# Reshaping an antibody interface on a methyltransferase DNA-binding domain

The starting design is an antibody Fv set against a helix and nearby loops of its target, a Microbacteriaceae protein containing a methylated-DNA-[protein]-cysteine S-methyltransferase DNA-binding domain. Every structure and effect described here comes from computation, with no binding measurements involved.

Target sequence: MDEDFIEGVHAVVEGVPPGHVIAYSQVAALIGSRSARGVGRVMRYYGSALPWWRVVRSDGVVPAERAARAAAHYDAEGTPYTVTANGLRLGRAAFTD

Starting design: VH: QVQLQQSRAELARPGASVKMSCKASGYTFTNFAIQWVKQRPGQALEWIGYINPSRGESKNNQKFKDKATLTADKSSSTAYMQLSSLTSDDSAVYYCARMFDEYHYWGQGTTLTVSS VL: DIVLTQSPAILSVTPGDSVSLSCRASQSVGDLLHWYQQRSHESPRLLITYANKLASGIPSRFSGNGSGTDFTLNINSVETEDFGMYFCQQGLYFPKTFGGGTKLEIK

The two are predicted to dock like this:
Amino acid sequence: MDEDFIEGVHAVVEGVPPGHVIAYSQVAALIGSRSARGVGRVMRYYGSALPWWRVVRSDGVVPAERAARAAAHYDAEGTPYTVTANGLRLGRAAFTD
Amino acid sequence: QVQLQQSRAELARPGASVKMSCKASGYTFTNFAIQWVKQRPGQALEWIGYINPSRGESKNNQKFKDKATLTADKSSSTAYMQLSSLTSDDSAVYYCARMFDEYHYWGQGTTLTVSS
Amino acid sequence: DIVLTQSPAILSVTPGDSVSLSCRASQSVGDLLHWYQQRSHESPRLLITYANKLASGIPSRFSGNGSGTDFTLNINSVETEDFGMYFCQQGLYFPKTFGGGTKLEIK
């Protein structure tokens, strides 16, 4: 994976203010890429210190296996979300931009 | 050191309003929500809601939506809770806190007494 | 609203005893269950987060277990400083409800 891509993802994600989220595709777009999957790989393999809960799917869905830990971070930061049968969902108000 | 310093005890009459404060120090105020909790003697703690100081937005327990108004002032790093239409049921200790992170920080509490 | 039922309401013990406090949720809260201690005239203090994670600065005689609906706070060899109120709180659903508490008192 390109080192400039990894650095770009880190810079964008670290810039997301607490209480807000960004979509994987938005991160990719901000660094000039179409690879939302590439952003996901950076978060997984190179992003251990990054605020992973602030990077979500564009539909706002956080799956059940991550929901409890994400909810705690959202409650601590005041990020608005709802609990769903499948996990939790962030509405449009939580997204940056 | 993170500190949440709450305003002094309040005495109020039924039907009045009071506004209490929670001044934060030792961290970046806009990075965390301020949670509010009510505790009446002999009763469970009740989560009132939170204020997000960065967004200026609050989320309230439905039970308190017409009772408590949560705000924040970024310039003074202070969260506020206004309680309206006071009754004797509003007599309690009110805490502000940072919660749901690895570290929790609680204010010392503000006692409200509503007497006729 | 999620109801958290704590039992017993009062637990009278001698220092050195080991005790368990129960918290039952009216529906599953996963592992998003927190335990607090509140000594007389003090603010609550976090003991356990995520059902079983010891909070920073809390002595290892405290531990928690459980998931879903049934949770336990354990205190191995109670010390005189441990007397007071203990509350559970669920963190999954709004509003973030608390249990009614267990008073730990000296026998």
């Amino acid at each position: 994976m390109d080192e400039d891509f990894i650095e770009g993802v880190h810079a964008v994600v670290e810039g997301v203010p607490p209480g807000h989220v960004i979509a994987y595709s938005q991160v990719a777009a901000l660094i000039g890429s179409r690879s939302a999957r590439g952003v996901g790989r950076v978060m997984r393999y190179y992003g251990s210190a990054l605020p992973w809960w602030r990077v979500v799917r564009s539909d706002g869905v956080v799956p059940a296996e991550r929901a409890a830990r994400a909810a705690a971070h959202y409650d601590a930061e005041g990020t608005p979300y709802t609990v769903t049968a499948n996990g939790l969902r962030l509405g449009r108000a939580a997204f940056t931009d | 050191q993170v500190q949440l310093q709450q305003s002094r005890a309040e005495l109020a009459r039924p039907g009045a309003s009071v506004k209490m404060s929670c001044k934060a120090s030792g961290y970046t105020f806009t990075n965390f929500a301020i949670q509010w909790v009510k505790q009446r003697p002999g009763q469970a703690l009740e989560w009132i809601g939170y204020i997000n100081p960065s967004r200026g937005e609050s989320k309230n327990n439905q039970k308190f939506k017409d009772k408590a108004t949560l705000t924040a002032d970024k310039s003074s790093s202070t969260a506020y809770m206004q309680l309206s239409s006071l009754t004797s049921d509003d007599s309690a200790v009110y805490y502000c806190a940072r919660m749901f992170d690895e570290y929790h920080y609680w204010g010392q509490g503000t006692t409200l007494t509503v007497s006729s | 609203d999620i109801v958290l039922t704590q039992s017993p309401a009062i637990l009278s013990v001698t220092p050195g005893d080991s005790v368990s406090l129960s918290c039952r949720a009216s529906q599953s809260v996963g592992d998003l269950l927190h335990w607090y201690q509140q000594r007389s005239h003090e603010s609550p203090r976090l003991l356990i987060t995520y059902a079983n994670k010891l909070a920073s600065g809390i002595p290892s005689r405290f531990s928690g277990n459980g998931s879903g609906t049934d949770f336990t706070l354990n205190i191995n060899s109670v010390e005189t400083e441990d007397f007071g109120m203990y509350f559970c709180q669920q963190g999954l659903y709004f509003p973030k409800t608390f249990g009614g508490g267990t008073k730990l008192e000296i026998k």

Numbering runs sequentially along each chain. Binder residues are marked VH or VL, and unmarked residues belong to the target.

VL CDR-L1 and CDR-L2 cover A68, R69 and A72 on the helix. Further along, VH CDR-H3 lies against A72, D75 and A76, while VH A33 and VH Q35 hydrogen-bond to the backbone of A76 and D75. VH CDR-H2 reaches G78, H20 and A93, and VL CDR-L3 meets D75, Y81 and the strand residue V83.

Each candidate is built from, and compared with, the best design so far, called the incumbent.

## Candidate 1

Problem: VH N31 rests against the loop residue P18, while VL G30 has no steady target contact. What do VH N31→D and VL G30→L do?

Solution: Predicted affinity increases, and both replacements are carried forward. VH D31 stays on P18, and VL L30 reaches A68. VH F32 gains A76, VL L32 gains A71, and VH F100 gains H73 but loses D75. Leucine covering a small nonpolar patch is a plausible cause, though neither replacement is tested alone.

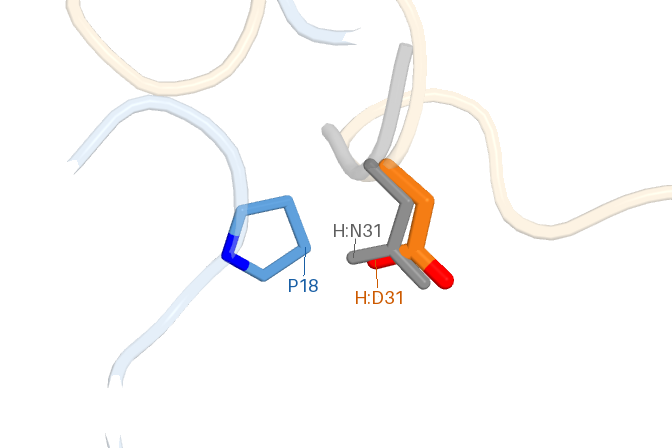
VH N31→D beside P18, with the old side chain gray, the new one orange and target residues blue. In every panel, a dashed line is a polar contact in that particular model; the text goes by what most predictions agree on, which may be fewer bonds.

## Candidate 2

Problem: VH A33 shares a backbone hydrogen bond with A76. VL L92 bonds to Y81 through its backbone and touches V83. How do VH A33→P and VL L92→I fare?

Solution: The candidate is predicted to bind far more weakly, and its placement is uncertain. Proline has no backbone NH to donate, which may break the A76 bond. Isoleucine's branching could also disturb CDR-L3.

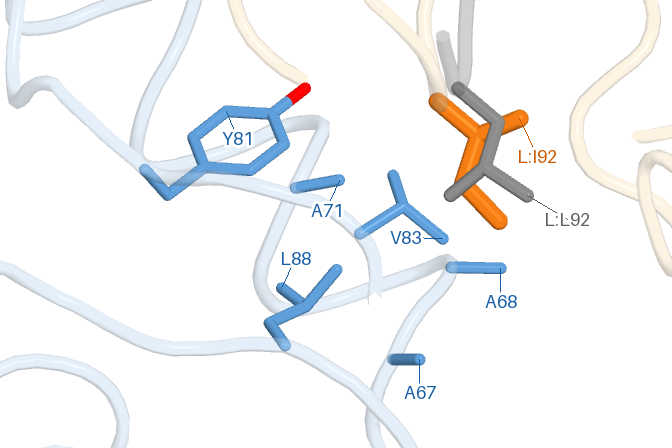
VL L92→I overlaid on the earlier pose, near Y81, V83 and L88.

## Candidate 3

Problem: VL L32 covers A68, A71 and A72, and VL Y50 lies against R69 and A72. What follows from VL L32→Y with VL Y50→Q?

Solution: Predicted affinity decreases sharply, with no reliable binding arrangement. Tyrosine may be too bulky against the alanines, while glutamine gives up a broad packing ring.

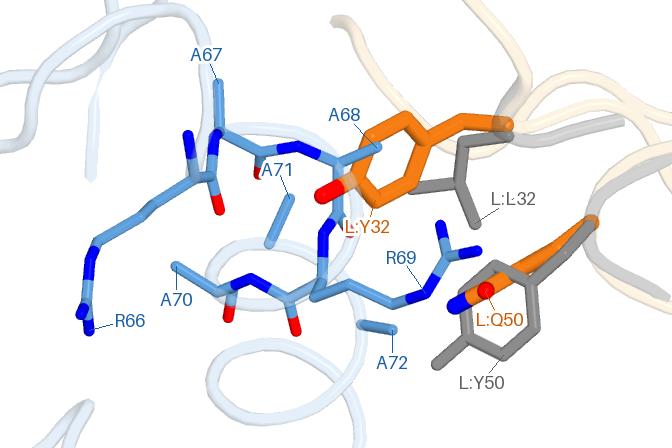
VL L32→Y and VL Y50→Q overlaid on the earlier pose, beside A68, R69, A71 and A72.

## Candidate 4

Problem: VH F100 touches H73 and A76, and VL L32 sits on the three alanines. What about VH F100→I with VL L32→Y?

Solution: This pair is expected to reduce affinity greatly, and the model cannot settle on a pose. Tyrosine at VL 32 recurs from candidate 3, making it a suspect, but the lost VH ring could also matter.

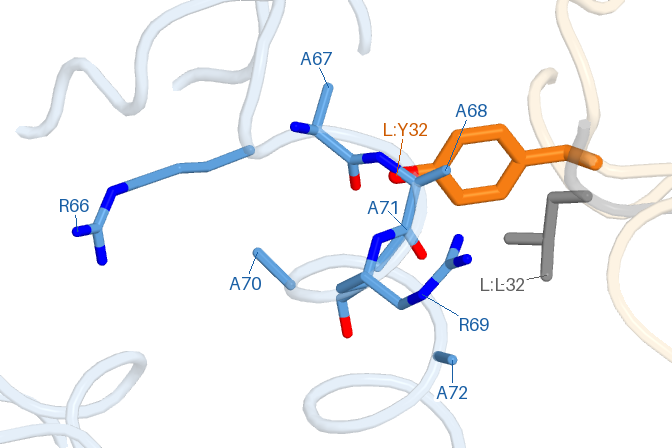
VL L32→Y overlaid on the earlier pose, facing A68, A71 and A72.

## Candidate 5

Problem: VH F100 contacts H73 and A76, while VL F94 packs against Y81. What happens with VH F100→W and VL F94→D?

Solution: The candidate is predicted to bind more weakly. VH W100 adds W53 and E77 to its contacts, and VH D101 hydrogen-bonds to H73, but VH F32 loses A76 and VL L32 loses A71. VL D94 gives up Y81 and sits near the like-charged D75. That loss and repulsion probably outweigh any benefit from tryptophan.

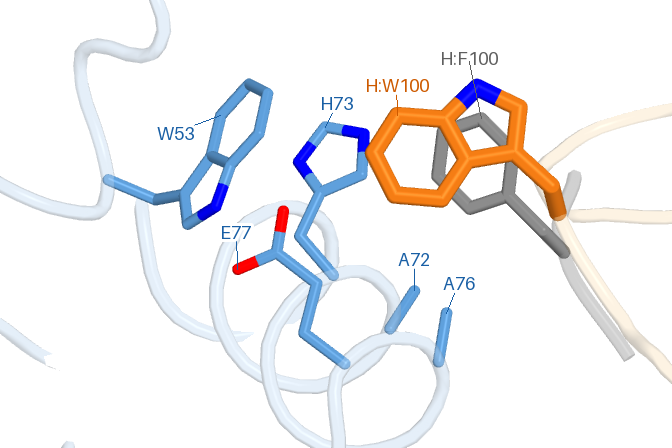
VH F100→W among W53, H73, A76 and E77.

## Candidate 6

Problem: The ring of VL F94 lies against Y81. What does VL F94→H do alone?

Solution: Predicted affinity is essentially unchanged, and the incumbent stays. VL H94 keeps Y81 and hydrogen-bonds to D75, while VL K96 gains packing against D75. Histidine's flat ring seems an adequate substitute, with the new bond perhaps offsetting the cost of burying a more polar group.

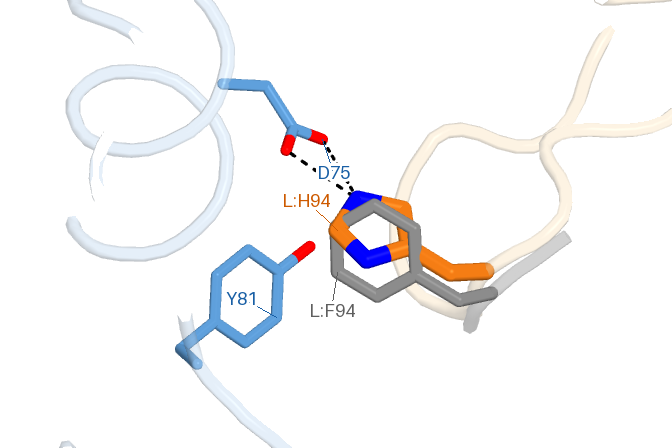
VL F94→H beside D75 and Y81.

## Candidate 7

Problem: VL Y50 rests on R69 and A72, and VL Y93 on V83. How do VL Y50→W and VL Y93→F affect binding?

Solution: Much weaker binding is predicted, without a trustworthy pose. Both sites stay aromatic, so a ring alone is apparently not enough. Tryptophan may crowd the helix, or one of the lost hydroxyls may matter.

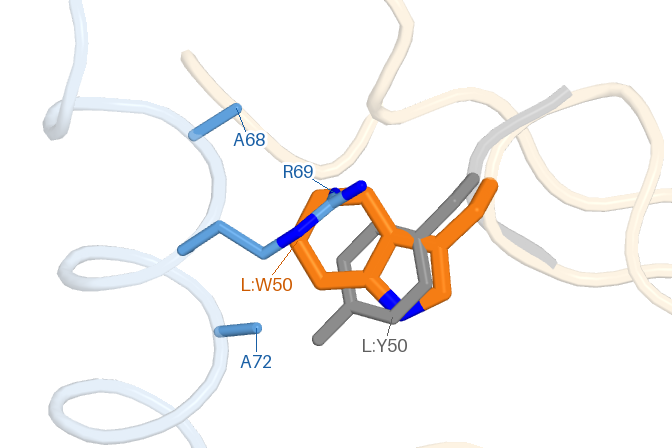
VL Y50→W near A68, R69 and A72.

## Candidate 8

Problem: VL Y93 touches V83, while VL K96 forms a salt bridge with D75 and a hydrogen bond with Y81. What comes of VL Y93→V and VL K96→N?

Solution: Predicted affinity decreases steeply, and the docking is uncertain. Short, neutral asparagine cannot reproduce the salt bridge, and valine may fall short of V83. Either could account for the loss.

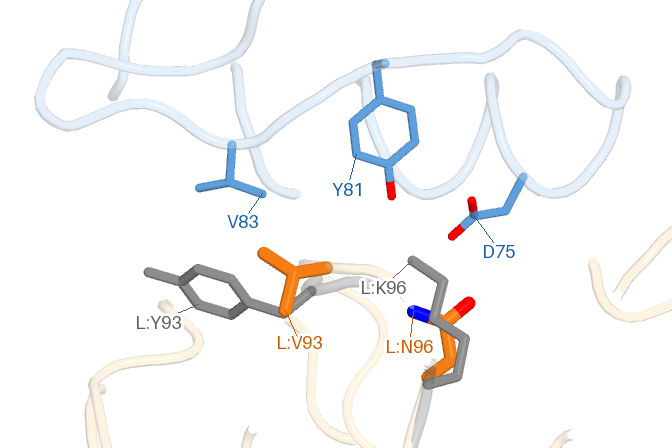
VL K96→N and VL Y93→V overlaid on the earlier pose, with D75, Y81 and V83.

## Candidate 9

Problem: VL Y50 meets R69 and A72, and VL F94 meets Y81. What is the effect of VL Y50→W with VL F94→L?

Solution: The combination is expected to reduce affinity markedly and yields no dependable pose. Tryptophan again falls under suspicion, but leucine also removes the ring facing Y81.

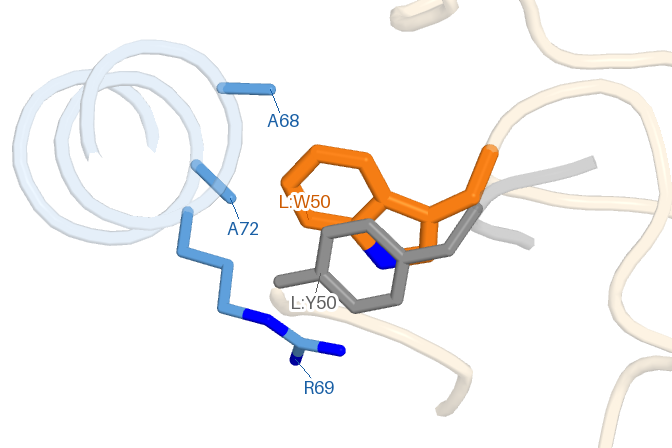
VL Y50→W alongside A68, R69 and A72.

## Candidate 10

Problem: VL F94 packs against Y81. What does VL F94→L do by itself?

Solution: This candidate is predicted to bind far more weakly. VL L94 holds no steady target contact. Since histidine is tolerated here, a flat ring seems to matter more than hydrophobicity. This replacement could also explain candidate 9 without any harm from tryptophan.

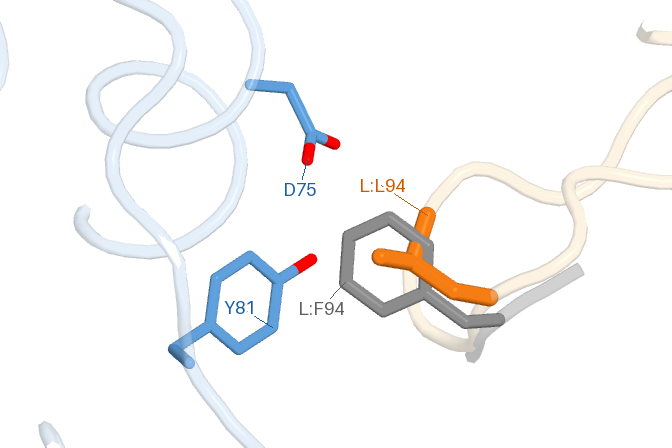
VL F94→L near D75 and Y81.

## Candidate 11

Problem: VL D31 forms a salt bridge with R69, next to VL L32 on A68, A71 and A72. What if they change together, as VL D31→G and VL L32→V?

Solution: Predicted affinity decreases greatly. VL G31 makes no lasting contact, and VL V32 keeps only A68. VL L30 also loses A68, VL Y50 loses R69, and VL L92 loses its backbone bond to Y81. Shortening these neighbours appears to loosen VL well beyond the two sites.

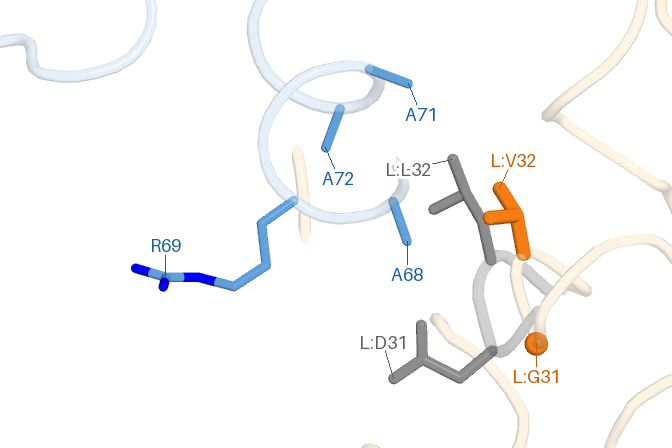
VL L32→V and VL D31→G opposite A68, R69, A71 and A72.

## Candidate 12

Problem: VH F100 lies on H73 and A76, while VL G91 only grazes D75 and Y81. How do VH F100→Y and VL G91→Y fare?

Solution: They are expected to reduce affinity substantially, leaving the pose in doubt. There may be no room for a ring where glycine sits, although the added VH hydroxyl could contribute.

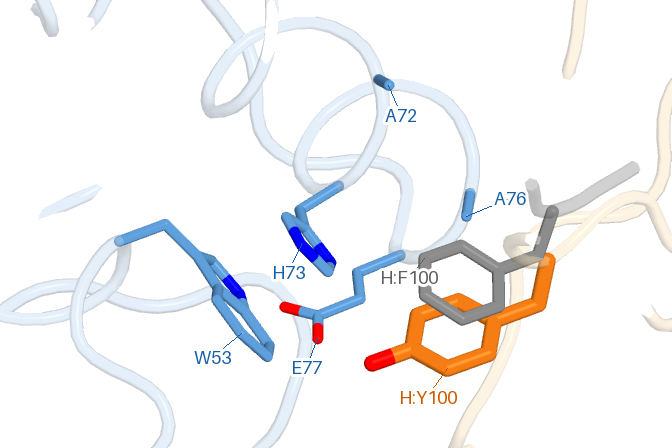
VH F100→Y near W53, H73, A76 and E77.

## Candidate 13

Problem: VH F32 touches A76, and VL L32 spans A68, A71 and A72. What results from VH F32→Y with VL L32→I?

Solution: Far weaker binding is predicted, and no convincing arrangement emerges. Isoleucine matches leucine in size but branches nearer the backbone, which may spoil the fit. The new VH hydroxyl is another possible cause.

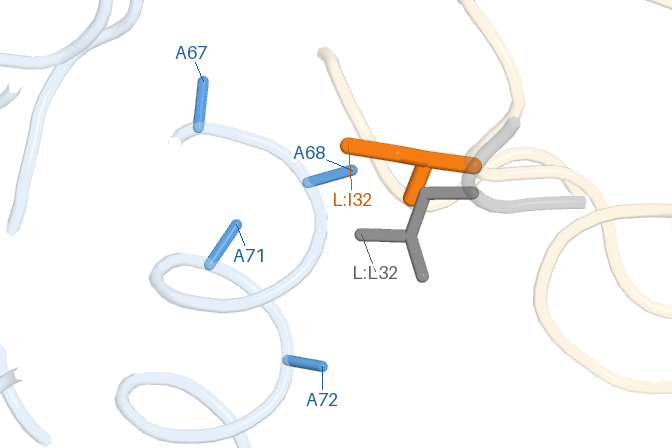
VL L32→I overlaid on the earlier pose, beside A68, A71 and A72.

## Candidate 14

Problem: VH F32 contacts A76, and VL D31 pairs with R69. What do VH F32→I and VL D31→Y bring?

Solution: Predicted affinity decreases heavily, with the binder's position unresolved. Tyrosine removes the charge that complements R69, and isoleucine may not reach A76. Their effects cannot be separated.

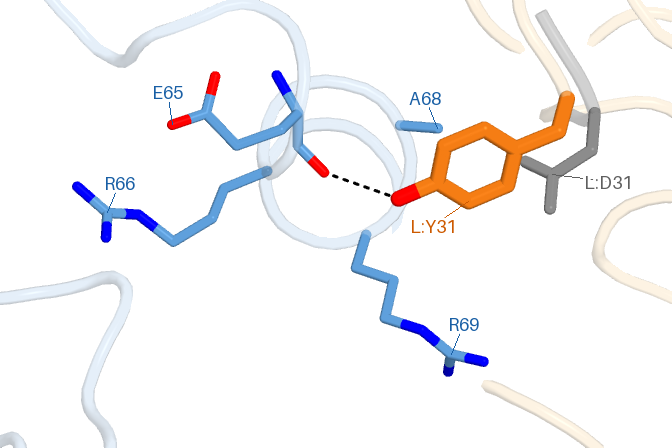
VL D31→Y near E65, R66, A68 and R69.

## Candidate 15

Problem: VL D31 bridges to R69, and VL F94 rests on Y81. What happens with VL D31→L and VL F94→M?

Solution: The candidate is predicted to bind much more weakly and cannot be placed reliably. Nonpolar chains replace both a charge and a ring, probably weakening two separate anchors.

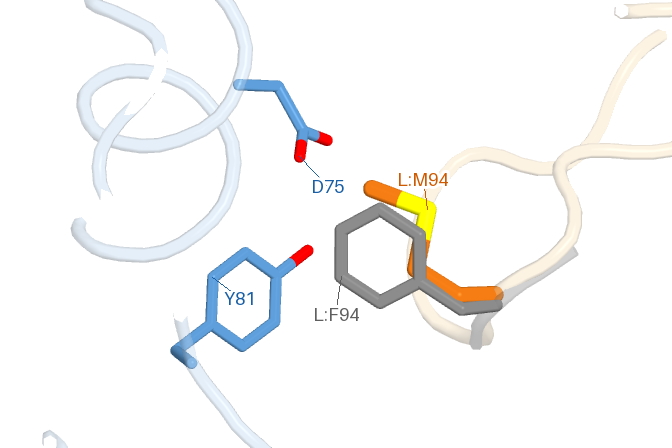
VL F94→M beside D75 and Y81.

## Candidate 16

Problem: VH M99, in CDR-H3, only brushes A76. What does VH M99→F do?

Solution: It is expected to enhance affinity and joins the incumbent. VH F99 still hardly meets A76, and VH F100 loses H73 and A76, so the contacts do not explain the gain. The ring might instead support the loop from within the antibody.

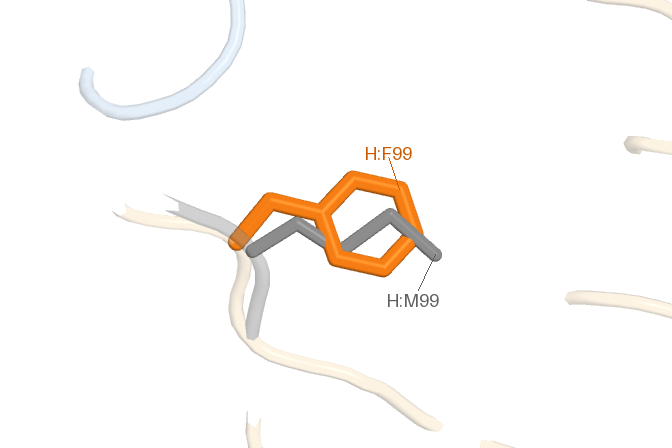
VH M99→F, with no target residue close enough to be drawn.

## Candidate 17

Problem: VH R55 packs against H20 and hydrogen-bonds to both H20 and the A93 backbone. VH D101 has no steady contact in the incumbent. What follows from VH R55→K and VH D101→P?

Solution: The candidate is predicted to bind more tightly, and both replacements are kept. VH K55 loses the hydrogen bond to H20 but retains the other contacts. VH P101 settles against A72 and H73. Proline may add nonpolar contact and stiffen CDR-H3, though its share of the gain is not isolated.

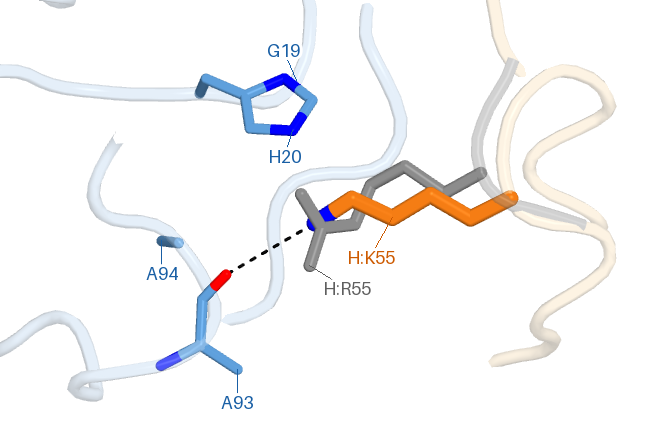
VH R55→K among G19, H20, A93 and A94.

## Candidate 18

Problem: VL D31 forms its salt bridge with R69, and VL Y93 lies on V83. How do VL D31→E and VL Y93→T fare?

Solution: Predicted affinity decreases, so the incumbent stays. VL E31 rests on A68 instead of pairing with R69, and VL T93 scarcely reaches V83. The salt bridge seems to depend on length as well as charge, and the lost ring may also contribute.

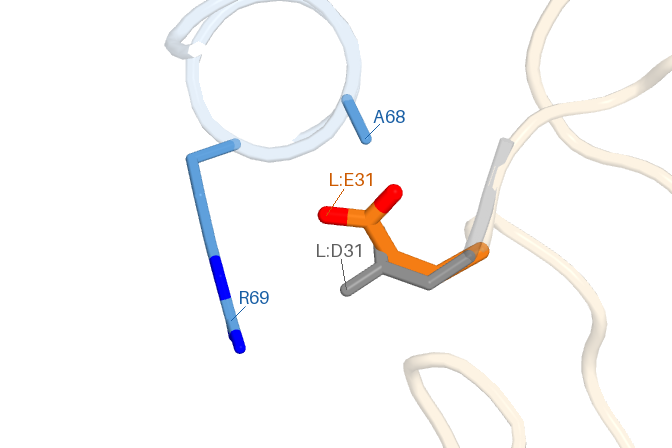
VL D31→E beside A68 and R69.

## The final design

The best design is candidate 17, which carries VH N31→D, VH R55→K, VH M99→F, VH D101→P and VL G30→L. It is predicted to bind far more tightly than the start, and its interface is modelled with confidence.

Final design: VH: QVQLQQSRAELARPGASVKMSCKASGYTFTDFAIQWVKQRPGQALEWIGYINPSKGESKNNQKFKDKATLTADKSSSTAYMQLSSLTSDDSAVYYCARFFPEYHYWGQGTTLTVSS VL: DIVLTQSPAILSVTPGDSVSLSCRASQSVLDLLHWYQQRSHESPRLLITYANKLASGIPSRFSGNGSGTDFTLNINSVETEDFGMYFCQQGLYFPKTFGGGTKLEIK

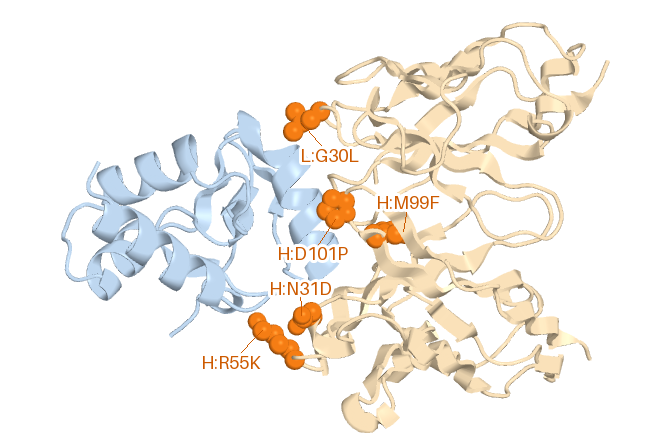
The final complex, with the target pale blue, the binder pale orange and side chains that differ from the start as orange spheres.

## What this target wants

The predictions favor close nonpolar cover of the alanine-rich helix: leucines at VL 30 and VL 32, VL Y50 over R69 and A72, VH F32 on A76, and VH P101 on A72 and H73. Phenylalanine at VH 99 helps for reasons the contacts leave open.

They also favor complementary charges, with VL D31 facing R69 and VL K96 facing D75. Y81 is best met by a flat ring at VL 94, either phenylalanine or histidine, and V83 by VL L92 and VL Y93. VH A33, VH Q35, VH N52 and VH K55 hold the target's backbone through hydrogen bonds.

The clearest thing to avoid is leucine at VL 94. Other cautions rest on paired replacements and are less certain: an acid beside D75, proline at VH 33, bulk at VL 91, and changes to VL D31, VL L32, VL Y50, VL Y93 or VL K96.